Target, methylmalonyl-CoA epimerase from Bacillales (possibly one domain of it): MTITIHKLDHIAIIVENLEKALLPYTEALGLIHTPIEYIESHQVRVTFIPLGQTQIELIEPLNSHGKLARFLQKTGGGLHHVAIEVANIEDSIRDLQTHGIEMNNSHPQPGAQGSLVAFTKRRSFDGVIIELIQKHS
Starting binder, a minibinder of 89 residues: SELEKEIEKIIEKNSPEVKKLFKKMLKYIEKDEFEKAAEILKKIPKKDRSKEMYDILFVVSKKKFPNKSKDEIKDIVIKLVALFQLLLQ

In silico complex, binder last:
């Protein structure tokens, strides 16, 4: 079974403050971003910068105890994960595991807008987390 | 009109010169003349483009598609933003 990949869906960058992090994108690069949204359930603020068929996602953690806050404290922020849209997330998880790729979650979890998501551990991709996303169709 | 009132609220803190450009751009957006709208947007300072542009596109799209859900309008606006990012090059 081969994984069917549709696209690079987004790149997620963890930042200390969204307004400050956005300045180079808006003022230097002249890019347009989506409204900053507060996601109470995950205690984050998020915004997206659409670029062609992909987006840059900027994420500001608001709690001090979550995994993203610890990443921010440990690294100072930066690139956290790369999201790849796949046709079938269950098949994709199985195929990755057959190739010895470790998963943070072995079963899909709910994502935004009815999507299903799964995350790899960092080791197999040189410190980068890969997010698999299956869009609602 | 009600659209003009909504647009005025979105751009209220911009200078008179920038407001005039946004209002001119709006007329092209309403007609789906996006290349012409992008030429106007190029005249707006980079720092002023992002703050208002998403909201302008959202309000115009909501008017054009009054029966679409909020999520459907958001998807349309995201694609329009991506188009403008391309046209600004």
């Amino acid at each position: 079974m081969t994984i069917t990949i549709h696209k690079l869906d987004h790149i997620a960058i963890i930042v200390e403050n969204l307004e400050k992090a956005l300045l180079p994108y808006t003022e230097a690069l002249g890019l347009i971003h989506t409204p900053i949204e507060y996601i109470e359930s995950h205690q984050v603020r998020v915004t997206f910068i659409p670029l062609g068929q992909t987006q840059i996602e900027l994420i500001e953690p608001l709690n001090s105890h979550g995994k993203l806050a610890r990443f921010l404290q440990k690294t100072g922020g930066g690139l956290h994960h790369v999201a790849i849209e796949v046709a079938n997330i269950e098949d994709s998880i199985r195929d990755l595991q057959t190739h010895g790729i470790e998963m943070n979650n072995s079963h899909p979890q709910p994502g935004a807008q009815g999507s299903l998501v799964a995350f790899t551990k960092r080791r197999s991709f040189d410190g980068v987390i890969i997010e698999l996303i299956q869009k609602h169709s | 009109s009600e659209l003009e009132k909504e647009i005025e609220k979105i751009i209220e803190k911009n200078s008179p010169e920038v407001k005039k450009l946004f209002k001119k751009m709006l007329k092209y957006i309403e007609k789906d003349e996006f290349e012409k709208a992008a030429e106007i947007l190029k005249k707006i300072p980079k720092k002023d483009r992002s703050k208002e542009m998403y909201d302008i596109l959202f309000v115009v799209s909501k008017k054009k598609f009054p029966n679409k859900s909020k999520d459907e309008i958001k998807d349309i606006v995201i694609k329009l933003v991506a188009l403008f990012q391309l046209l600004l090059q």

The target offers a mixed surface. A helix end supplies T26, E27, A28 and L29; the loop after it runs G30, L31, I32, H33, T34 and P35; nearby strands add E37, I49, P50, L51 and Q55, with G52 in a loop. The starting binder covers this with two helices. From helix 4, K46, K47, S50, M53 and Y54 face the target's E27 to P35 stretch. From helix 5, K74 pairs with the target's E37, while I78, V81 and Q85 lie over I32 and P50. The structures here are computed models, and each outcome reflects a predicted interface score, not a measured affinity. Each candidate is compared with the template, the best design so far.

The first candidate carries K74R, Q85L and L88Y, all in helix 5. In the template, K74 forms a salt bridge with the target's E37, Q85 lies against L31 and I32 and hydrogen-bonds to the backbone of I32 and P50, and L88 only grazes G30. Does the trio help?

Prediction: the candidate scores far below the template, which stays. The model gives no trustworthy pose, so new contacts can't be read. One likely factor is Q85L, since leucine's side chain cannot hydrogen-bond to the target's backbone, but the edits are not separated.

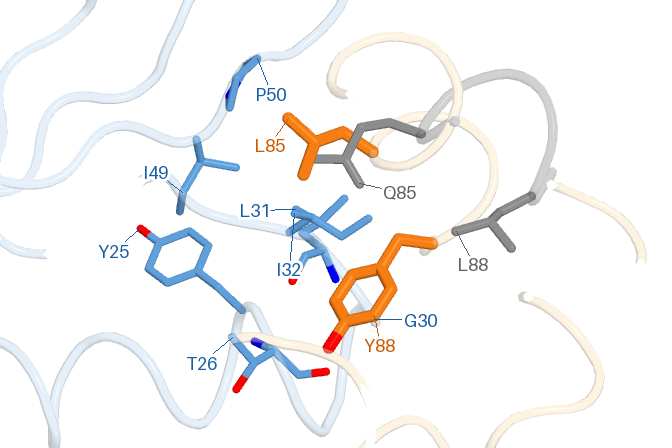
Q85L and L88Y, laid onto the template's pose near the target's L31, I32 and P50, with old side chains gray, new ones orange and target residues blue. Each close-up shows one of several predicted models, with close polar atoms joined by dashes; the text follows the consensus of the predictions, so the two can differ.

K46 in helix 4 rests on the target's E27 and G30 and hydrogen-bonds to the backbone of A28. What does the single edit K46T do?

Prediction: computed binding barely moves, and the template is kept. T46 hydrogen-bonds to the target's E27 instead, while S50 now rests on H33 rather than hydrogen-bonding to its side chain. Perhaps one polar contact simply stands in for another.

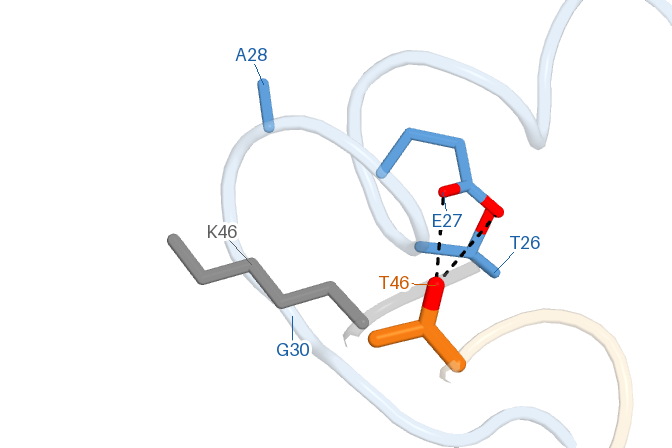
K46T beside the target's T26, E27, A28 and G30.

Now take R49Q, S50T and D71H together. R49 lightly touches the target's G30, S50 hydrogen-bonds to both the backbone and the side chain of H33, and D71 in helix 5 brushes Q113. Do these polar swaps pay off?

Prediction: they underperform badly in silico, so the template is unchanged. No dependable pose emerges. Threonine keeps serine's hydroxyl but adds bulk, which may be unwelcome at position 50; R49Q and D71H also remove charges, and any of the three could matter.

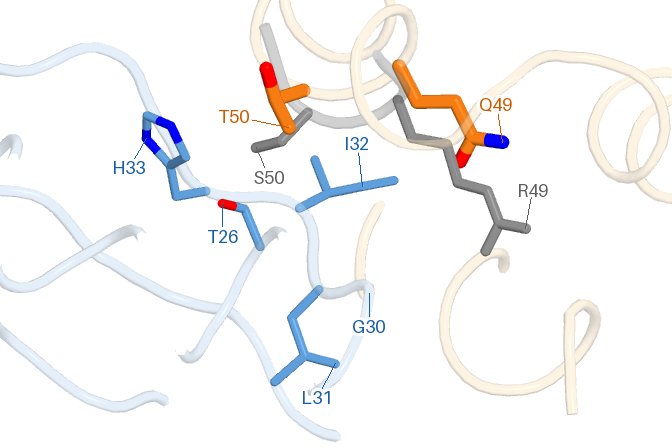
S50T and R49Q near the target's T26, G30, I32 and H33.

Suppose S50M, D75L and Q85F go in at once. S50 has its two hydrogen bonds to the target's H33, D75 barely reaches Q113, and Q85 holds the backbone of I32 and P50 while resting on L31 and I32. Is a greasier surface better here?

Prediction: predicted affinity decreases sharply, and the edits are dropped. The modelled complex is too uncertain to show what the new residues touch. Phenylalanine, like leucine, has no polar group to replace Q85's hydrogen bonds, a plausible but unisolated cause.

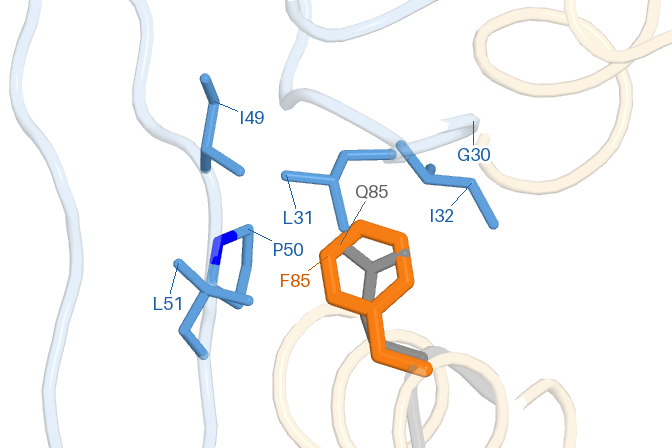
Q85F, laid onto the template's pose near the target's L31, I32, P50 and L51.

Another candidate combines L41F, S50G and L88A. L41 in helix 3 skims the target's I32, S50 hydrogen-bonds to H33, and L88 lightly meets G30. How does it fare?

Prediction: it scores below the template, a plain loss, and goes no further. Again the pose can't be trusted. Glycine has no side chain with which to meet the target at position 50, which may contribute, though L41F and L88A arrive at the same time.

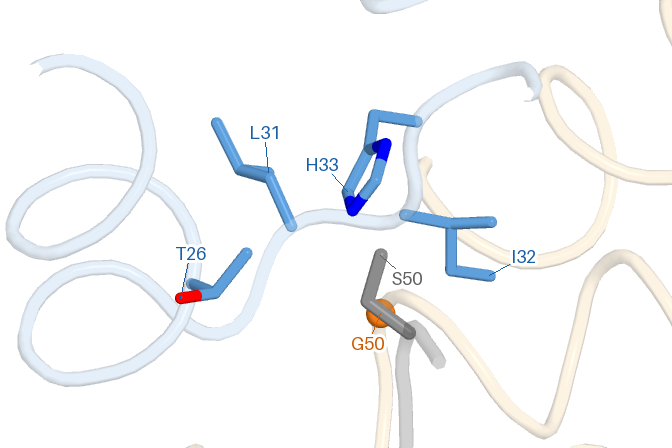
S50G near the target's T26, L31, I32 and H33.

What if L41F returns with K47V and M53R? L41 just reaches the target's I32, K47 lies against E27, and M53 covers I32.

Prediction: this is predicted to impair binding severely, and the template stands. The interface is not modelled with confidence. M53R sets a positive charge where an oily side chain met the target's I32, a likely mismatch, but its share of the loss is unknown.

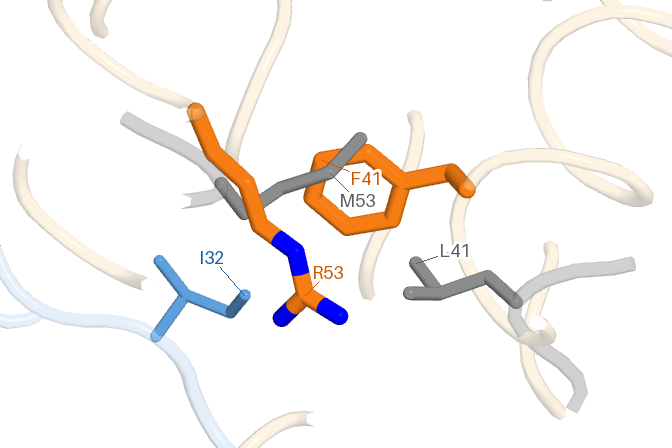
M53R and L41F around the target's I32.

Three neighbours on helix 4 change together: K46F, K47N and S50Q. K46 hydrogen-bonds to the backbone of the target's A28 and rests on E27 and G30, K47 also lies on E27, and S50 hydrogen-bonds to H33. Can the helix absorb this?

Prediction: computed binding goes down by a large margin, and nothing is carried forward. The pose is unreliable. Both lysines near the target's acidic E27 lose their positive charge, which probably hurts, although the larger side chain at 50 may too.

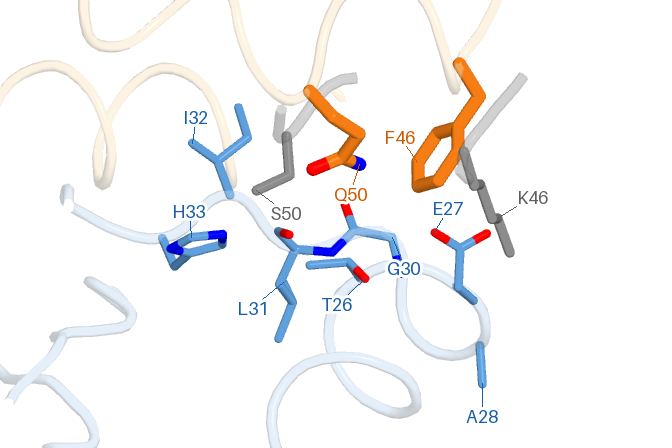
S50Q and K46F near the target's E27, A28, G30 and H33.

Position 46 is edited alone again, as K46R. The lysine it replaces rests on the target's E27 and G30 and hydrogen-bonds to the backbone of A28. Does one positive side chain serve as well as the other?

Prediction: the candidate outperforms the template in silico and becomes the new template. R46 hydrogen-bonds to the backbone of the target's E27 and still rests on E27 and G30. Around it, R49 settles on I32, S50 rests on H33 and D71 meets Q113, while K47 and M53 loosen their contacts and S50 loses its bond to H33's side chain. Arginine's larger charged group, with more ways to hydrogen-bond, may suit this spot.

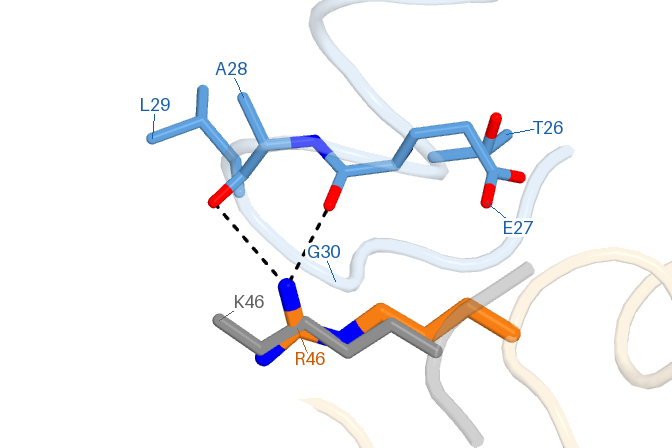
K46R beside the target's E27, A28 and G30.

From this new template comes K47H with M53L and Y54L. K47 now only grazes the target's E27, M53 grazes I32, and Y54 lies on T34 and P35. Would smaller oily residues sit better?

Prediction: the candidate lands far below the template, which remains. Yet contacts are plentiful: H47 makes a backbone hydrogen bond to E27, L53 rests on I32, and L54 covers H33, T34 and P35. S50 loses its hydrogen bond to H33's backbone, and R49 trades I32 for the backbone of G30. Losing tyrosine's aromatic ring may matter, but the contacts alone do not explain so large a drop.

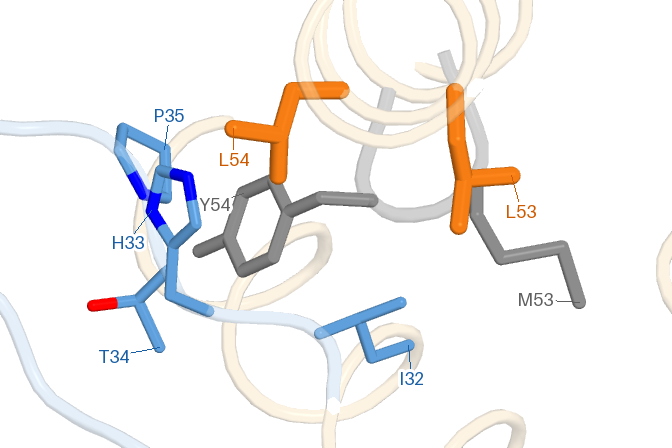
Y54L and M53L near the target's I32, H33, T34 and P35.

K47 lightly touches the target's E27, an acidic residue. If K47R is the only edit, does predicted affinity rise?

Prediction: it decreases, plainly, and lysine is kept. R47 does form a salt bridge with the target's E27, so the visible contact looks stronger while the score falls. The contacts offer no explanation.

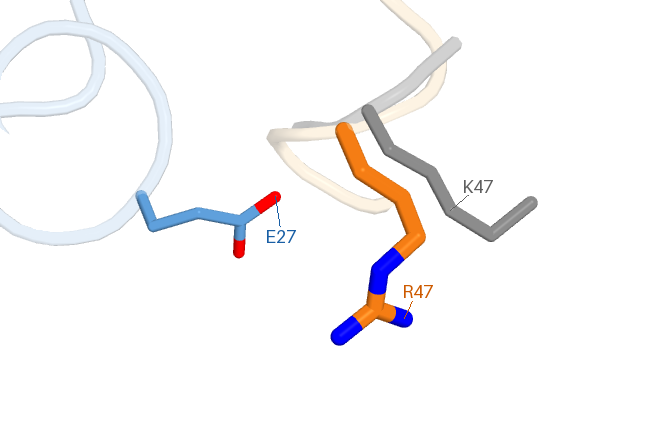
K47R facing the target's E27.

R46N, R49I and Y54F are tried together. R46 hydrogen-bonds to the backbone of the target's E27 and rests on E27 and G30, R49 lies on I32, and Y54 covers T34 and P35. What becomes of the interface?

Prediction: it scores far below the template, so all three edits are discarded. The computed pose is not dependable. Asparagine is shorter than arginine and uncharged, which may weaken the hold near the target's E27; Y54F removes only a hydroxyl, and its effect can't be told apart.

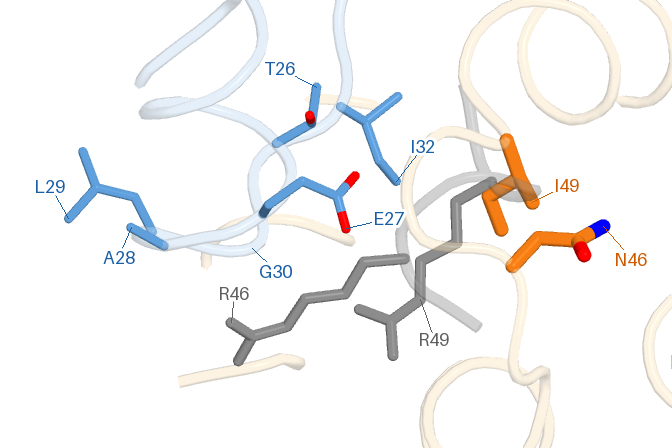
R46N and R49I, laid onto the template's pose near the target's E27, A28, G30 and I32.

Here S50A, V59A and Q85N join forces. S50 rests on the target's I32 and H33 and hydrogen-bonds to H33's backbone; V59 has no steady contact with the target; Q85 lies on L31 and I32 and hydrogen-bonds to the backbone of I32 and P50. Is trimming all three worthwhile?

Prediction: the trio is predicted to improve binding, and all three edits enter the template. A50 gives up the hydrogen bond and rests on the target's T26. N85 keeps every contact that Q85 made. M53 and L88 now lie on I32, while R49 leaves it. A small side chain at 50 may allow a closer fit, but the gain belongs to the group.

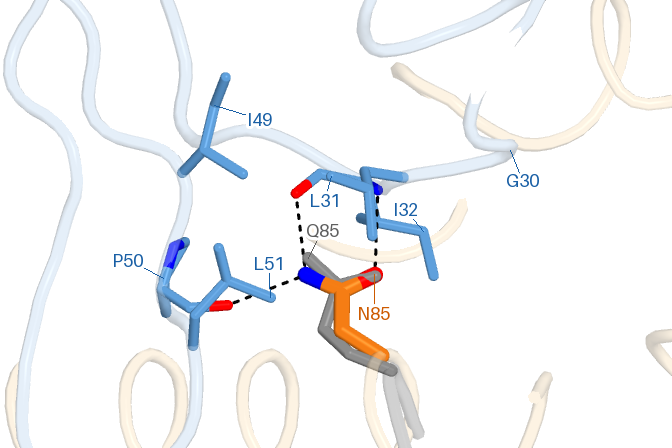
Q85N near the target's L31, I32, P50 and L51.

D71 in helix 5 just reaches the target's Q113. What follows from D71E alone?

Prediction: about the same score, so the template is retained. E71 has no steady contact with the target. The charge is unchanged and the lost touch was faint, which fits a neutral result.

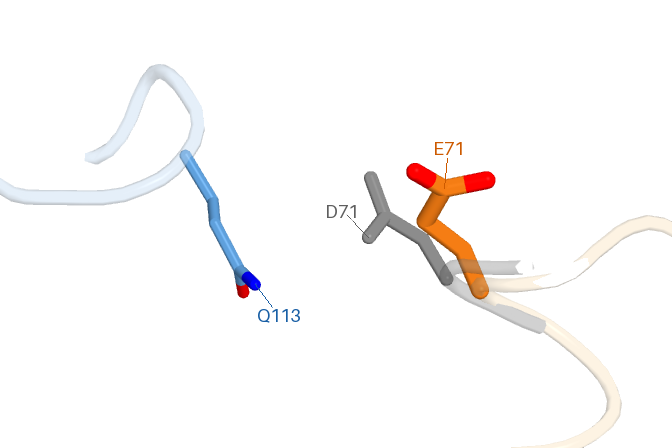
D71E near the target's Q113.

A candidate edits three residues that never steadily touch the target: N14A in a loop, E30M in helix 2 and E52H in helix 4. Can such edits matter?

Prediction: computed binding goes up, and the set is adopted into the template. None of the new residues reaches the target, and L88 even loses its contact with I32. The contacts don't account for the gain, nor can it be assigned to one edit.

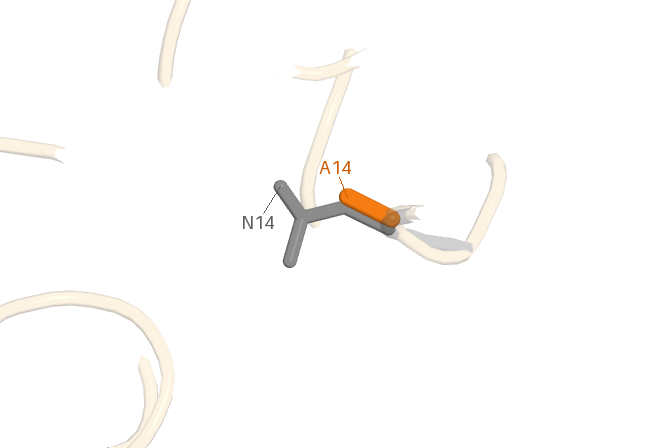
N14A, with no target residue close enough to be drawn.

Next to consider is A14L with D75E and I78N. Neither A14 nor D75 has a steady target contact, but I78 lies on the target's P50. Does polarity at 78 cost anything?

Prediction: the candidate roughly ties with the template, which is kept. N78 only grazes the target's T34 and P50, and the other two still make no steady contact. A polar side chain should suit proline less well than isoleucine does, yet no net penalty appears, and the separate effects stay hidden.

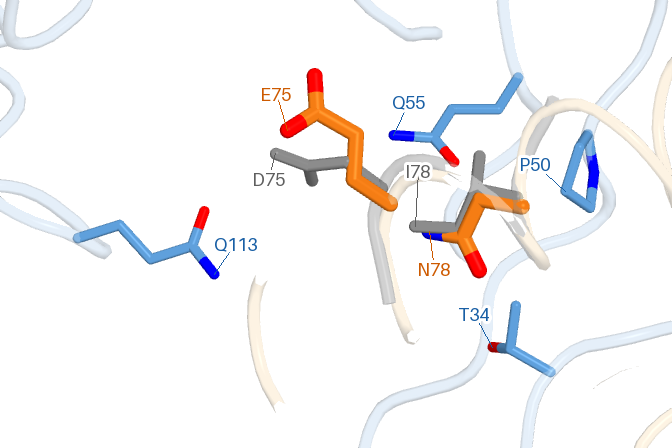
I78N and D75E near the target's T34, P50, Q55 and Q113.

Three tyrosines arrive at once: K47Y, A50Y and V81Y. K47 lightly touches the target's E27, A50 rests on T26, and V81 covers I32 and P50. Do more aromatic rings mean a better grip?

Prediction: predicted affinity decreases steeply, and the tyrosines are rejected. No reliable arrangement is modelled. Large rings in place of the small A50 and V81 probably crowd the interface, though K47Y may share the blame.

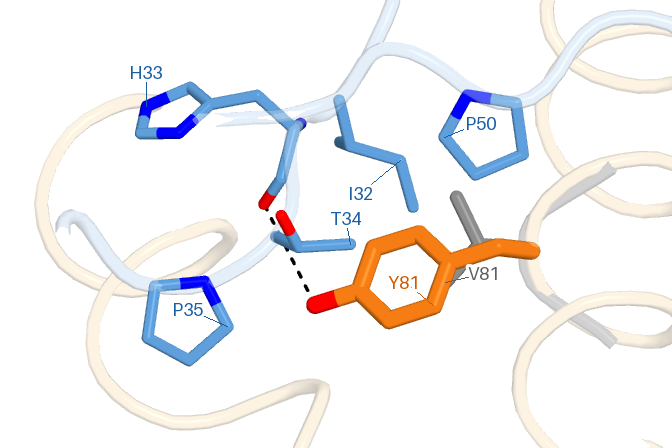
V81Y near the target's I32, H33, T34, P35 and P50.

Consider R49E, I78M and A82G. R49 grazes the target's G30 and I32, while I78 and A82 both lie on P50. Is the exchange favorable?

Prediction: no, it falls far short of the template, which holds. There are gains: M78 reaches the target's T34, F48 and P50, G82 forms a backbone-to-backbone hydrogen bond with G52, and L86 rests on G52. But E49 touches nothing steadily, R46 loses its hydrogen bonds to the backbone of E27 and A28, and A50 leaves T26. Reversing the charge at 49 may disturb helix 4, an inference the grouped edits cannot confirm.

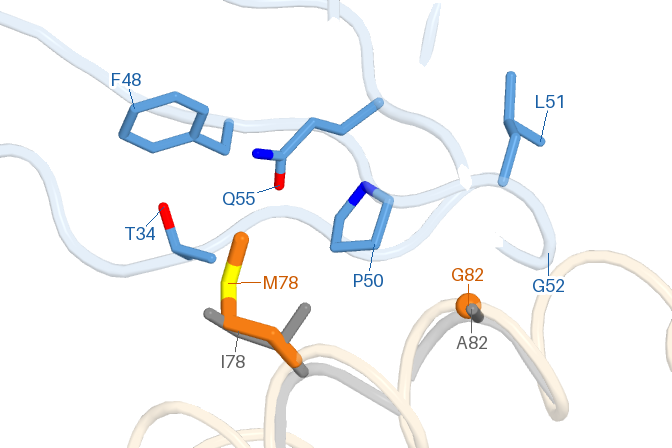
I78M and A82G near the target's T34, F48, P50 and G52.

Two earlier changes are undone in R46K and N85Q, alongside L83A. R46 hydrogen-bonds to the backbone of the target's E27 and A28 and rests on G30; N85 lies on L31 and I32 and hydrogen-bonds to the backbone of I32 and P50; L83 has no steady contact. Does the older chemistry do as well?

Prediction: it underperforms the template in silico, clearly though not drastically, and is set aside. K46 keeps the target's A28 and G30 but loses the bond to E27's backbone. Q85 reproduces N85's contacts, and A83 makes none. Lysine's smaller capacity for hydrogen bonding is a reasonable suspect, in line with K46R alone, but L83A could also contribute.

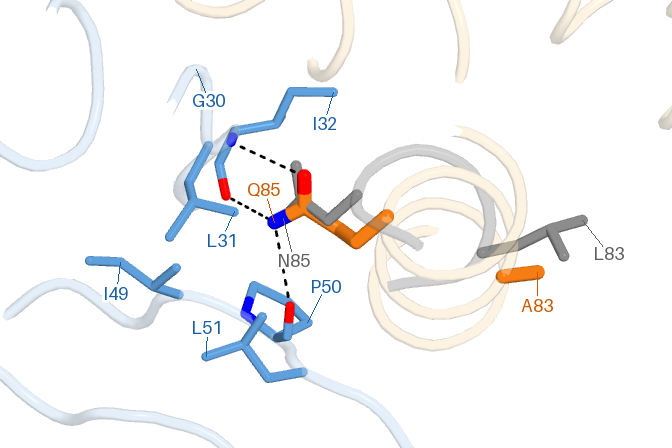
N85Q and L83A near the target's L31, I32, P50 and L51.

D55 in helix 4 has no steady contact with the target. If D55Y is made alone, does a new aromatic ring add anything?

Prediction: next to nothing, and the template is unchanged. Y55 does rest on the target's P35, a reasonable match of ring and proline, yet the extra contact brings no predicted gain.

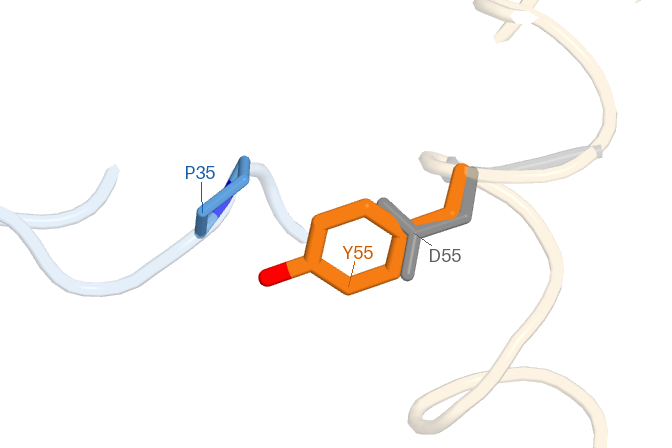
D55Y beside the target's P35.

The best design overall is therefore the starting binder with K46R, then S50A, V59A and Q85N, then N14A, E30M and E52H. It is predicted to score far above the start, with a confidently modelled interface.
Final binder: SELEKEIEKIIEKASPEVKKLFKKMLKYIMKDEFEKAAEILKKIPRKDRAKHMYDILFAVSKKKFPNKSKDEIKDIVIKLVALFNLLLQ

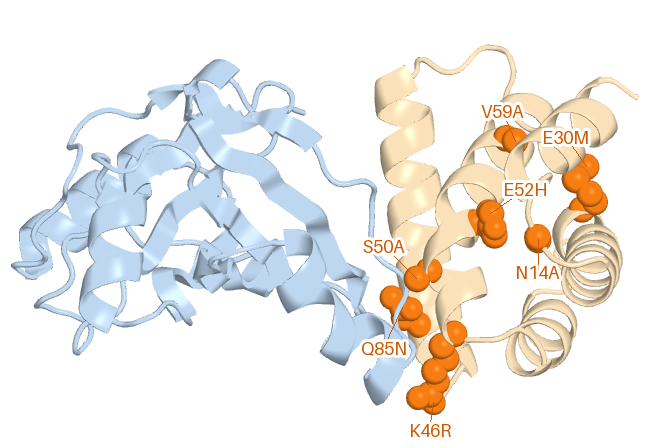
The whole final complex, target pale blue and binder pale orange, with side chains that differ from the start shown as orange spheres.

What does this target want from a binder? On helix 4, the predictions favor arginine at 46, reaching the backbone of the target's E27 and A28; this is the best-supported lesson, because K46R was tested alone. They favor lysine at 47, where even arginine alone costs score. At 50 they favor a small side chain: alanine belongs to a winning group, while glycine and several larger residues appear only in losing ones. M53 and Y54 are best left to cover the target's I32 and its T34 and P35, since every group that changed them lost.

On helix 5, a positive residue at 74 suits the target's E37, though K74R was seen only within a failed group. Position 85 calls for a polar amide that can hydrogen-bond to the backbone of I32 and P50; asparagine and glutamine make the same contacts, while leucine and phenylalanine came with heavy losses. Compact, nonpolar residues at 78, 81 and 82 fit the target's P50, although I78N in a neutral group hints at some tolerance at 78.

The predictions advise against oily residues at 85, added bulk at 50 and charge at 53, each with the doubt that grouped edits leave. They also warn against counting contacts: K47R and D55Y each gain one without scoring higher, while edits away from the target can still help.